# Fitting a helical minibinder to AhpD

The site on alkyl hydroperoxide reductase AhpD from Corynebacterium kroppenstedtii poses a mixed chemical problem. Nonpolar side chains lie beside a loop with exposed backbone groups, surrounded by arginines, lysines and a few acids. A binder has to cover the greasy surface while compensating the polar groups for any water it displaces.

Target sequence: MALDNLKEGLPEYAKDLKLNLGTLSRSTELSEQQLWGTFLATAAATRNDTIISEIAEEASQHLSDEYVNAAYGAASIMAMNNVAYRAKSFLGSDYAQVRMGLRMNIINKSGIDKVDFELMALAVSTINGCHDCTKAHEKTVTSEGLTKEQVFEAVKIAATIQGVAQAIQIEAAR

Starting binder, 81 residues: NAARRRRALRELLRLIRRMKSPRVRAKARDFLARIRAARAAGEDMDEYLDEMQDLADEAEAEEGKPHLLFELMRLFSDVMQ

A model of the two together, with the target as the first chain:
């Protein structure tokens, strides 16, 4: 069954997270590429080596090489963009006319369906706490036909993955 | 996708018309015309990506609109498809 090793390794206090993983891994709200791309991108965004390797092992059985690469690209480029845009928001209008000056062409040249990349970027942005990036990516995916239920499925994956990564890190420290 | 390209063109023209800076507006119109001609000619559209991002970056800064950069890059890229 999907993610068996990861689920079996979770402690009793993480039982709800284990159940959420199981339910989300069987979800039909998203396409297979969207589902596992989002799992992989959000796992990468946690920066936890164990969850990255466990999710990558499972997700690579469902994803093309292009989707694997794009998931890692989404996690990486949005780690940069989420810092830059949060900083712009914190600094306020005095910085509105300062150019970003950062390359981010991968967002529109990822090698996969642009909507799928945007969904991954949305989910990563929620982990990194970027309000404005989350809204910008949501506007894009819903304008292309995704429902709010589909968007929130990606958010549920992000939230669950973050919680699981936290539990794993706790257990490694104990 | 021709429908996505047509929708993107429509949105781009509307956004460009509403730009406050005449200089950025003129640059955006010129770039749009050039990428449409290049696409029709079968050129390698990757040659335009750096200019696209520089223009989108400049437009966001001049207009002071958060995430206009993301929006312009997406719309120009869709037109180039």
């Amino acid at each position: 069954m999907a993610l068996d090793n990861l689920k079996e390794g979770l402690p009793e206090y993480a039982k709800d997270l284990k159940l959420n993983l199981g339910t989300l891994s069987r979800s039909t709200e998203l396409s297979e590429q969207q589902l596992w791309g989002t799992f992989l991108a959000t796992a990468a965004a946690t920066r936890n080596d164990t969850i990255i390797s466990e999710i990558a092992e499972e997700a690579s059985q469902h994803l093309s090489d292009e989707y694997v690469n794009a998931a890692y690209g989404a996690a990486s480029i949005m780690a940069m963009n989420n810092v830059a845009y949060r900083a712009k928001s914190f600094l306020g209008s005095d910085y509105a006319q300062v150019r970003m000056g950062l390359r981010m062409n991968i967002i529109n040249k990822s090698g996969i369906d642009k909507v799928d990349f945007e969904l991954m970027a949305l989910a990563v942005s929620t982990i990194n706490g970027c309000h404005d990036c989350t809204k910008a990516h949501e506007k894009t995916v819903t304008s292309e036909g995704l429902t709010k239920e589909q968007v929130f499925e990606a958010v549920k994956i992000a939230a669950t993955i973050q919680g699981v990564a936290q539990a794993i890190q706790i257990e490694a420290a104990r | 996708n021709a429908a996505r390209r047509r929708r993107a063109l429509r949105e781009l023209l509307r956004l460009i018309r509403r730009m406050k800076s005449p200089r950025v507006r003129a640059k955006a119109r010129d770039f749009l015309a050039r990428i449409r001609a290049a696409r029709a000619a079968g050129e390698d559209m990757d040659e335009y990506l750096d200019e696209m991002q520089d223009l989108a970056d400049e437009a966001e800064a001049e207009e002071g609109k958060p995430h206009l950069l993301f929006e312009l890059m997406r719309l120009f890229s869709d037109v180039m498809q």

All structures and binding outcomes here are computational estimates, and none has been measured.

At the start, binder helix 3 runs along the target loop around R99 to M104, helix 4 meets the patch around target Y85, I107 and H137, and helix 1 reaches target E144. Each trial modifies the best design so far, called the reference, and is compared with it.

1. What do L49I in helix 3 and F70M in helix 4 do together? Prediction: affinity is about unchanged. Binder I49 rests against target K109, as leucine does. Methionine keeps the phenylalanine's contacts with target M104, I107 and H137 but gives up N81 and Y85, so partial coverage of this patch seems tolerable. The starting design remains the reference.

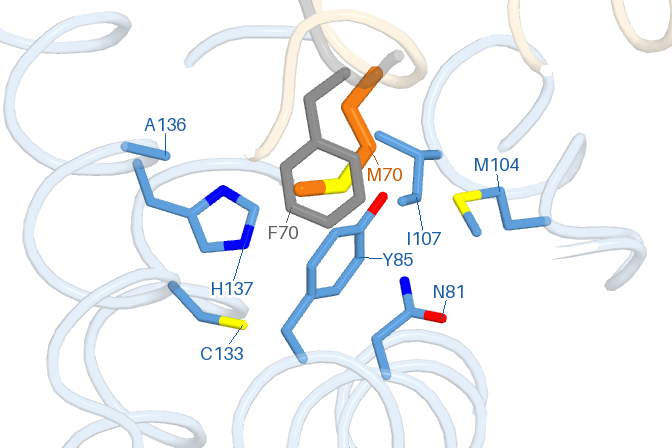
F70M near target N81, Y85, M104, I107 and H137, with the old side chain gray, the new one orange and target residues blue. The close-ups each come from a single predicted structure, whose polar contacts are dashed; the text goes by what most predictions agree on, which may be fewer bonds.

2. What happens when E58N removes a charge from helix 3? Prediction: affinity falls slightly. Binder E58 lies against target R99 and forms a salt bridge with it, whereas the shorter asparagine offers a hydrogen bond. A neutral amide is probably a poorer partner for arginine, and E58 stays.

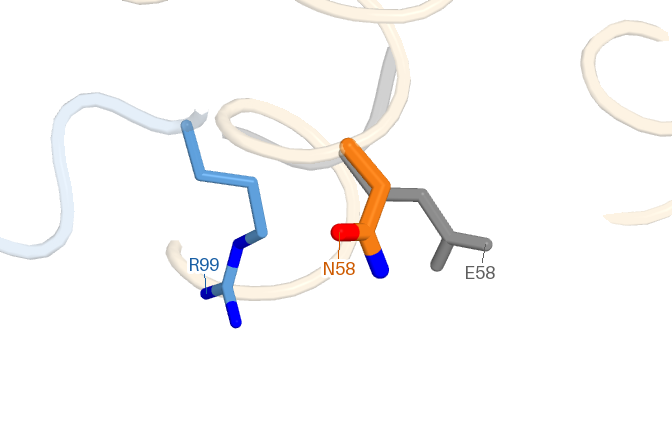
E58N beside target R99.

3. How does helix 3 respond to D50K with E58Q? Prediction: affinity falls. Binder D50 only grazes target R103, while lysine presses a like charge against it. Binder Q58 still touches target R99 but cannot form the salt bridge, and binder D54 loses its bridge to target R103. Both substitutions plausibly suit this basic loop poorly, and neither is kept.

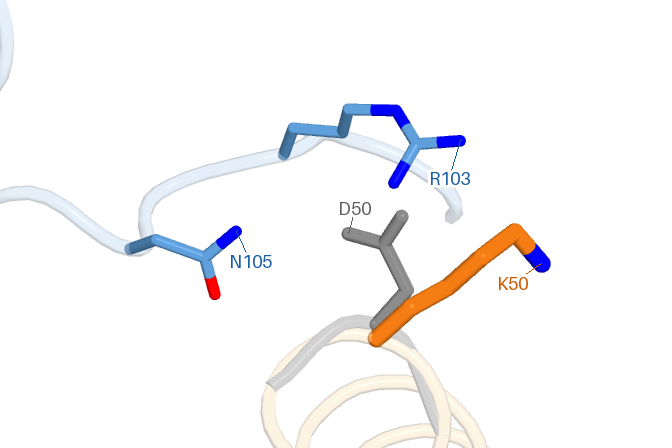
D50K beside target R103 and N105.

4. What follows from E60N in helix 3 and D78E in helix 4? Prediction: affinity falls sharply. In the reference, binder E60 hydrogen-bonds to target Y85, and binder D78 pairs with target K114. The variant cannot be placed reliably on the target, so its contacts offer no explanation and neither substitution can be singled out. Both are dropped.

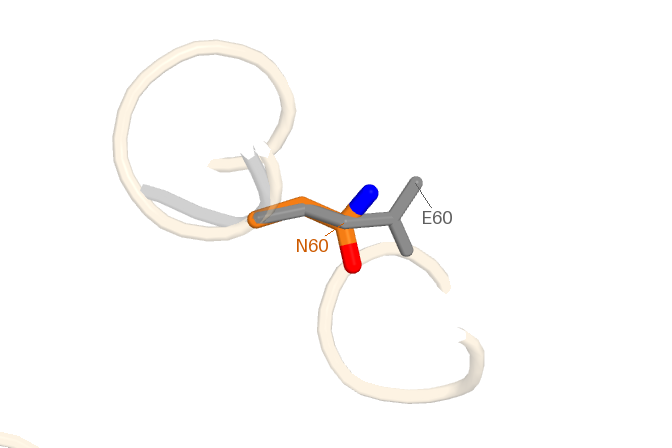
E60N, with the old binder overlaid on the new pose and no target residue near enough to draw.

5. What if Q53L puts a nonpolar side chain in helix 3? Prediction: affinity holds roughly steady. Leucine keeps the contact with target R103 but cannot make glutamine's hydrogen bonds to the backbone of target L102 and M104. A new hydrogen bond from binder D50 to target N105 may help compensate. The reference stands.

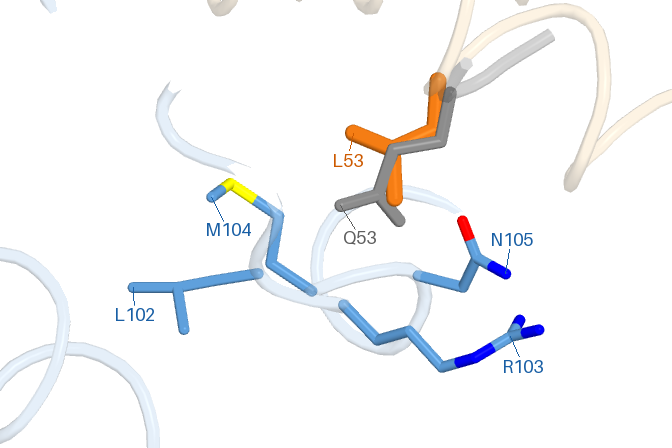
Q53L beside target L102, R103, M104 and N105.

6. How does H67G, in the loop before helix 4, combine with F70M? Prediction: there is little change in affinity. Glycine largely gives up histidine's contacts with target Y85, D132, C133 and A136, and methionine retains only target I107. Binder P66 now meets target D132. The contacts do not explain why so much lost packing costs so little. Neither substitution is adopted.

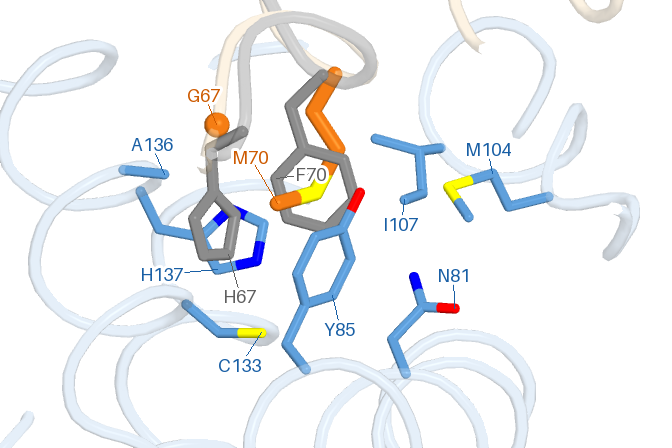
H67G and F70M near target Y85, I107, C133, A136 and H137.

7. Does lengthening an acid in helix 3 with D46E matter? Prediction: affinity stays about level. Glutamate preserves the salt bridge to target K109, although it loses aspartate's close packing there. The charge pair appears to tolerate either length, and the reference keeps D46.

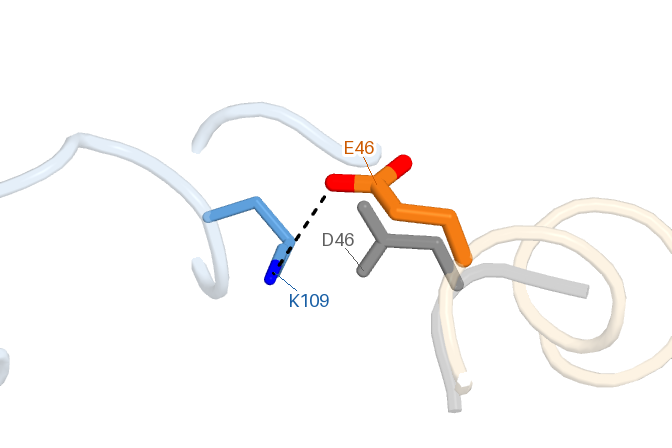
D46E beside target K109.

8. What comes of pairing Q53N with F70M? Prediction: affinity is much the same. The shorter amide still hydrogen-bonds to the backbone of target L102 and M104, but no longer lies against R103. Methionine only skims the patch that phenylalanine covers, again suggesting some tolerance at binder position 70. The pair is not carried forward.

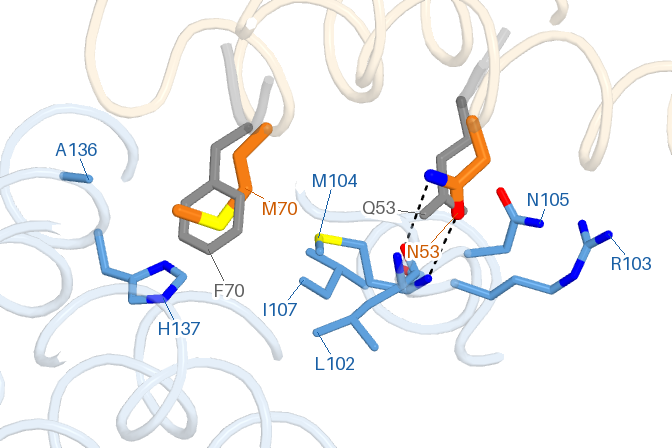
Q53N and F70M near target L102, R103, M104, I107 and H137.

9. And what about Q53N with R74S in helix 4? Prediction: affinity rises. Binder N53 keeps a hydrogen bond to the backbone of target M104. Where binder R74 leans on target T140, serine hydrogen-bonds to target K114, and binder D78 gains packing against that lysine. Removing a bulky positive side chain near K114 may help, although this trial alone cannot separate the substitutions. Both enter the reference.

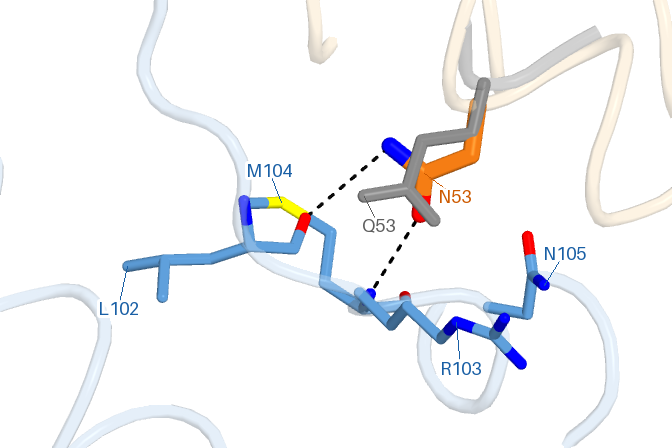
Q53N beside target L102, R103, M104 and N105.

10. What does H67A do on its own in the binder's loop? Prediction: affinity rises. Histidine contacts target D132 and A136 and hydrogen-bonds to the D132 backbone. Alanine simply touches D132, and binder P66 joins it there. A small side chain may let the loop settle more comfortably. Glycine brings no predicted gain in trial 6, but it is more flexible and comes with F70M. A67 is carried forward.

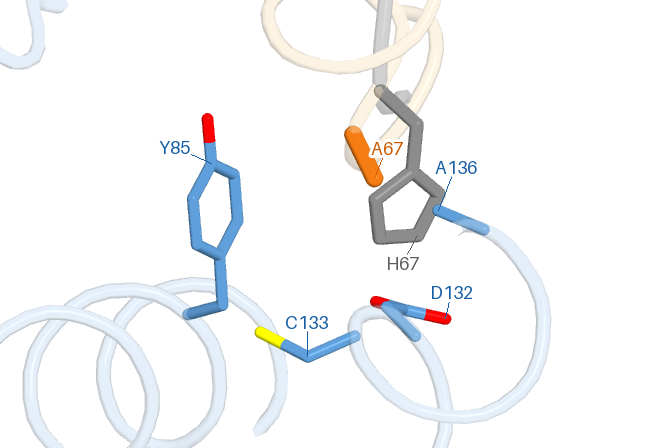
H67A near target Y85, D132, C133 and A136.

11. How do L49D, M73E, S74Q and D78E fare across helices 3 and 4? Prediction: together they make affinity fall. Binder D49 gains a salt bridge to target K109, while binder Q74 and E78 maintain the polar links to target K114. However, binder E73 scarcely reaches target M104, which methionine contacts, and binder N53 loses its bond to that residue's backbone. Placing a charge beside nonpolar surface is one possible cost. The whole set is discarded.

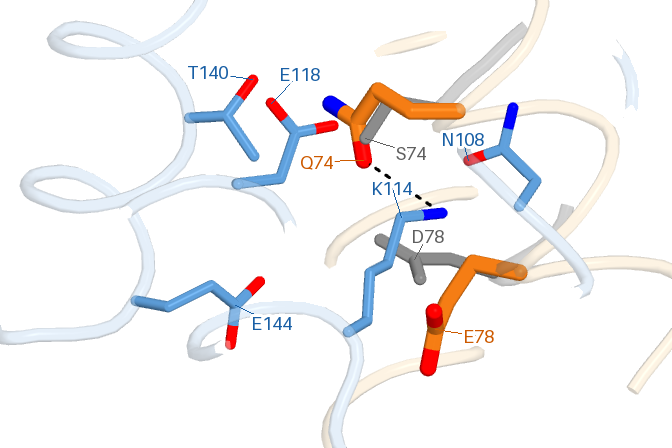
S74Q and D78E near target N108, K114, E118, T140 and E144.

12. What is the effect of L13E in helix 1 alongside F70M? Prediction: affinity hardly moves. Binder position 13 makes no lasting contact with the target in either form. Binder F70 now spans a broad patch including target M78, Y85, I107, C133 and H137, of which methionine keeps just Y85 and C133. The level outcome is not evident from these contacts, and the reference is unchanged.

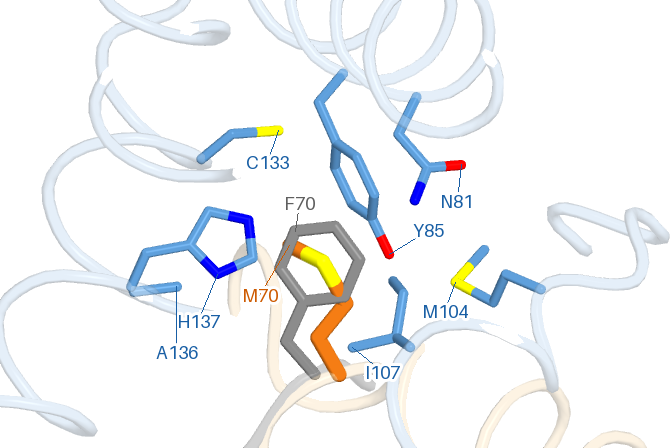
F70M near target N81, Y85, M104, I107, C133 and H137.

13. What if A67Y in the loop accompanies D78H in helix 4? Prediction: affinity falls steeply. Tyrosine reaches beyond target D132 to Y85, C133 and A136, and hydrogen-bonds to the C133 backbone, but binder E60, P66 and F70 each lose some packing. Binder H78 touches target K114 without aspartate's salt bridge. Crowding at the loop, the lost charge pair or both could be responsible. Neither substitution survives.

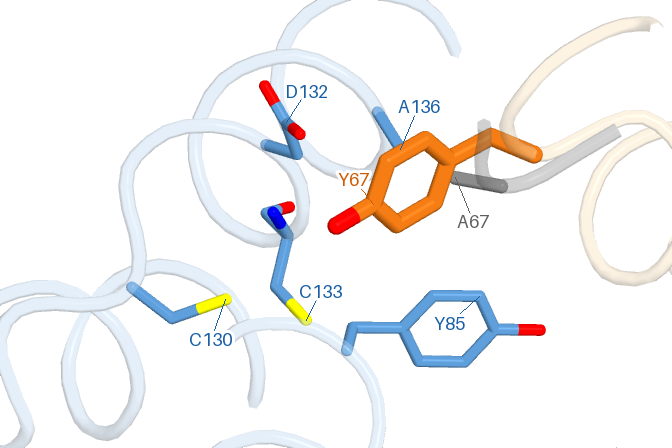
A67Y near target Y85, C130, D132, C133 and A136.

14. How do L49I and F70M behave on the current reference? Prediction: this time affinity falls. Isoleucine adds target N105 to the contact with K109, while methionine lets go of target M78, N81 and A136. Hydrogen bonds from binder D50 and N53 to the target also disappear. The same pair is neutral in trial 1, so its effect seems to depend on the surrounding sequence. The reference stays.

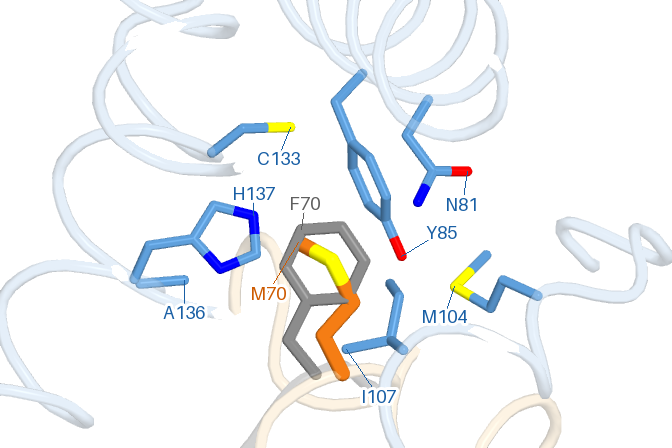
F70M among target N81, Y85, M104, I107, A136 and H137.

15. What happens when N53Q restores the original glutamine? Prediction: affinity remains about the same. Both amides hydrogen-bond to the backbone of target M104, and glutamine also bonds to that of L102 and lies against R103 and M104. The neutral reversal suggests that R74S supplies most of the gain in trial 9. N53 remains in the reference.

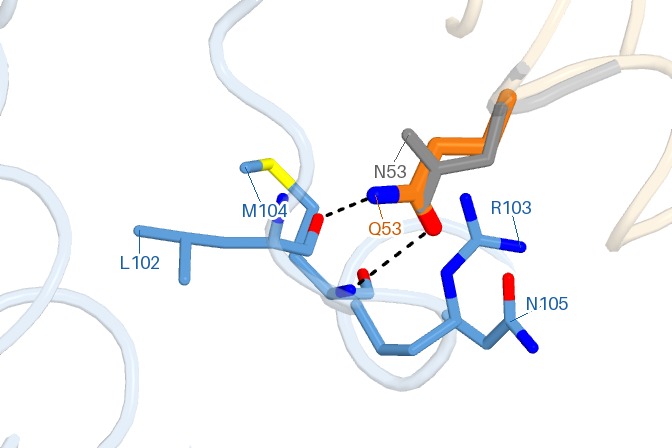
N53Q beside target L102, R103, M104 and N105.

16. What results when L15K in helix 1 and M80R in helix 4 join L49I and F70M? Prediction: affinity rises. Unlike binder M80, which has no persistent target contact, arginine hydrogen-bonds to the side chain and backbone of target N108 and lies along K109. Binder I49 extends to target N105 and N108, and binder M70 covers most of phenylalanine's patch. Binder K15 brings a like charge near target K139, where leucine makes no contact. Comparison with trial 14 credits L15K and M80R jointly, with the chemistry pointing to arginine. All four substitutions are carried forward.

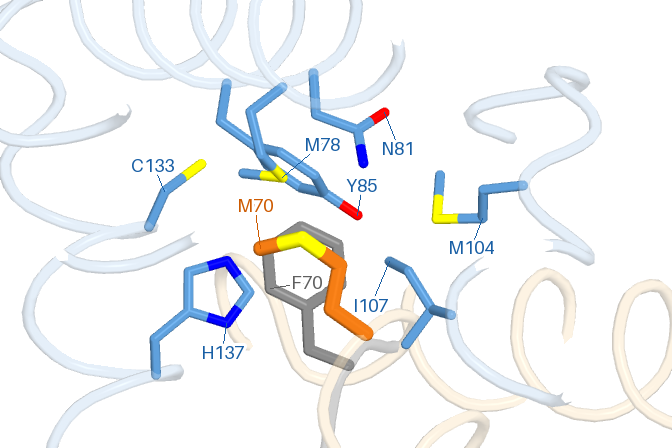
F70M among target M78, N81, Y85, M104, I107, C133 and H137.

17. How does helix 4 respond to M73L with R80Y? Prediction: there is a large fall in affinity. Leucine keeps methionine's contacts with target I107 and N108 and adds M104. Tyrosine finds no stable partner, forfeiting arginine's interactions with target N108 and K109. That loss is the likelier cause, though M73L is not tested alone. Both are set aside.

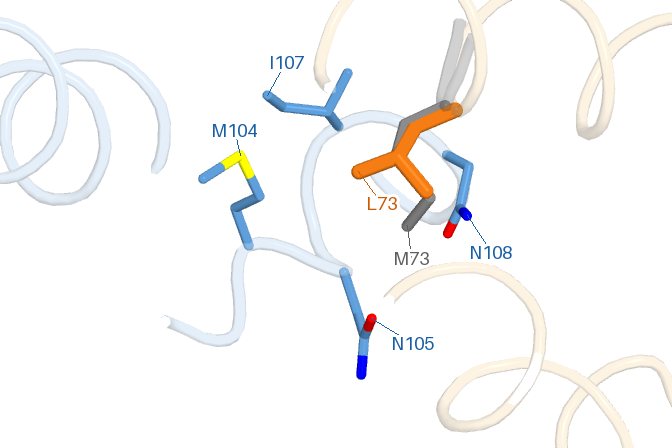
M73L near target M104, N105, I107 and N108.

The best design overall comes from trial 16. It carries L15K, L49I, Q53N, H67A, F70M, R74S and M80R, its interface is modelled with confidence, and its predicted affinity is far above that of the start.

Final binder: NAARRRRALRELLRKIRRMKSPRVRAKARDFLARIRAARAAGEDMDEYIDEMNDLADEAEAEEGKPALLMELMSLFSDVRQ

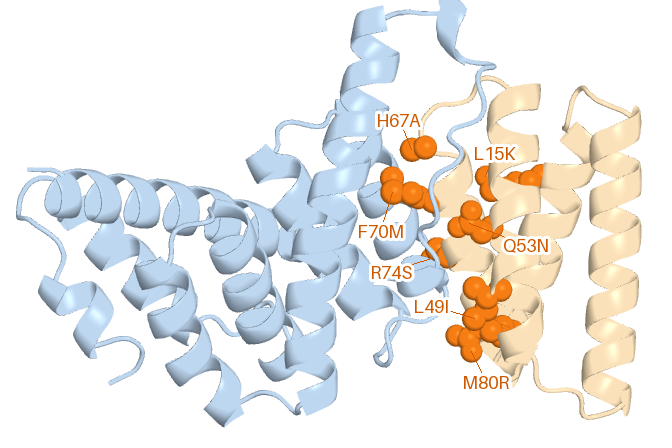
The final complex, with the target pale blue, the binder pale orange and side chains that differ from the start as orange spheres.

For this target, the predictions favor an acidic face on binder helix 3. In the final model, binder D46, D50, D54 and D57 pair with target K109, R103 and R99, while binder E60 hydrogen-bonds to target Y85. Elsewhere, binder E71 and D78 meet target K139 and K114, and binder R4 and R7 meet target E144. Several of these positions are never varied, so their importance is inferred from contacts alone.

On helix 4, the favored design places nonpolar side chains at binder positions 69, 70 and 73, over the surface around target Y85, M104 and I107. Methionine can serve at 70, but shows no advantage of its own over phenylalanine. Binder position 53 is permissive, accepting either amide or leucine. The clearest single gain comes from alanine at binder position 67, with less direct support for serine at 74 and for an arginine at 80 that reaches target N108.

The predictions argue against neutralizing binder E58 or adding positive charge opposite the target's basic loop. They also caution against tyrosine at binder position 67 or 80, an acid at 73, and replacing E60 or D78, although each of those warnings comes from substitutions made in combination.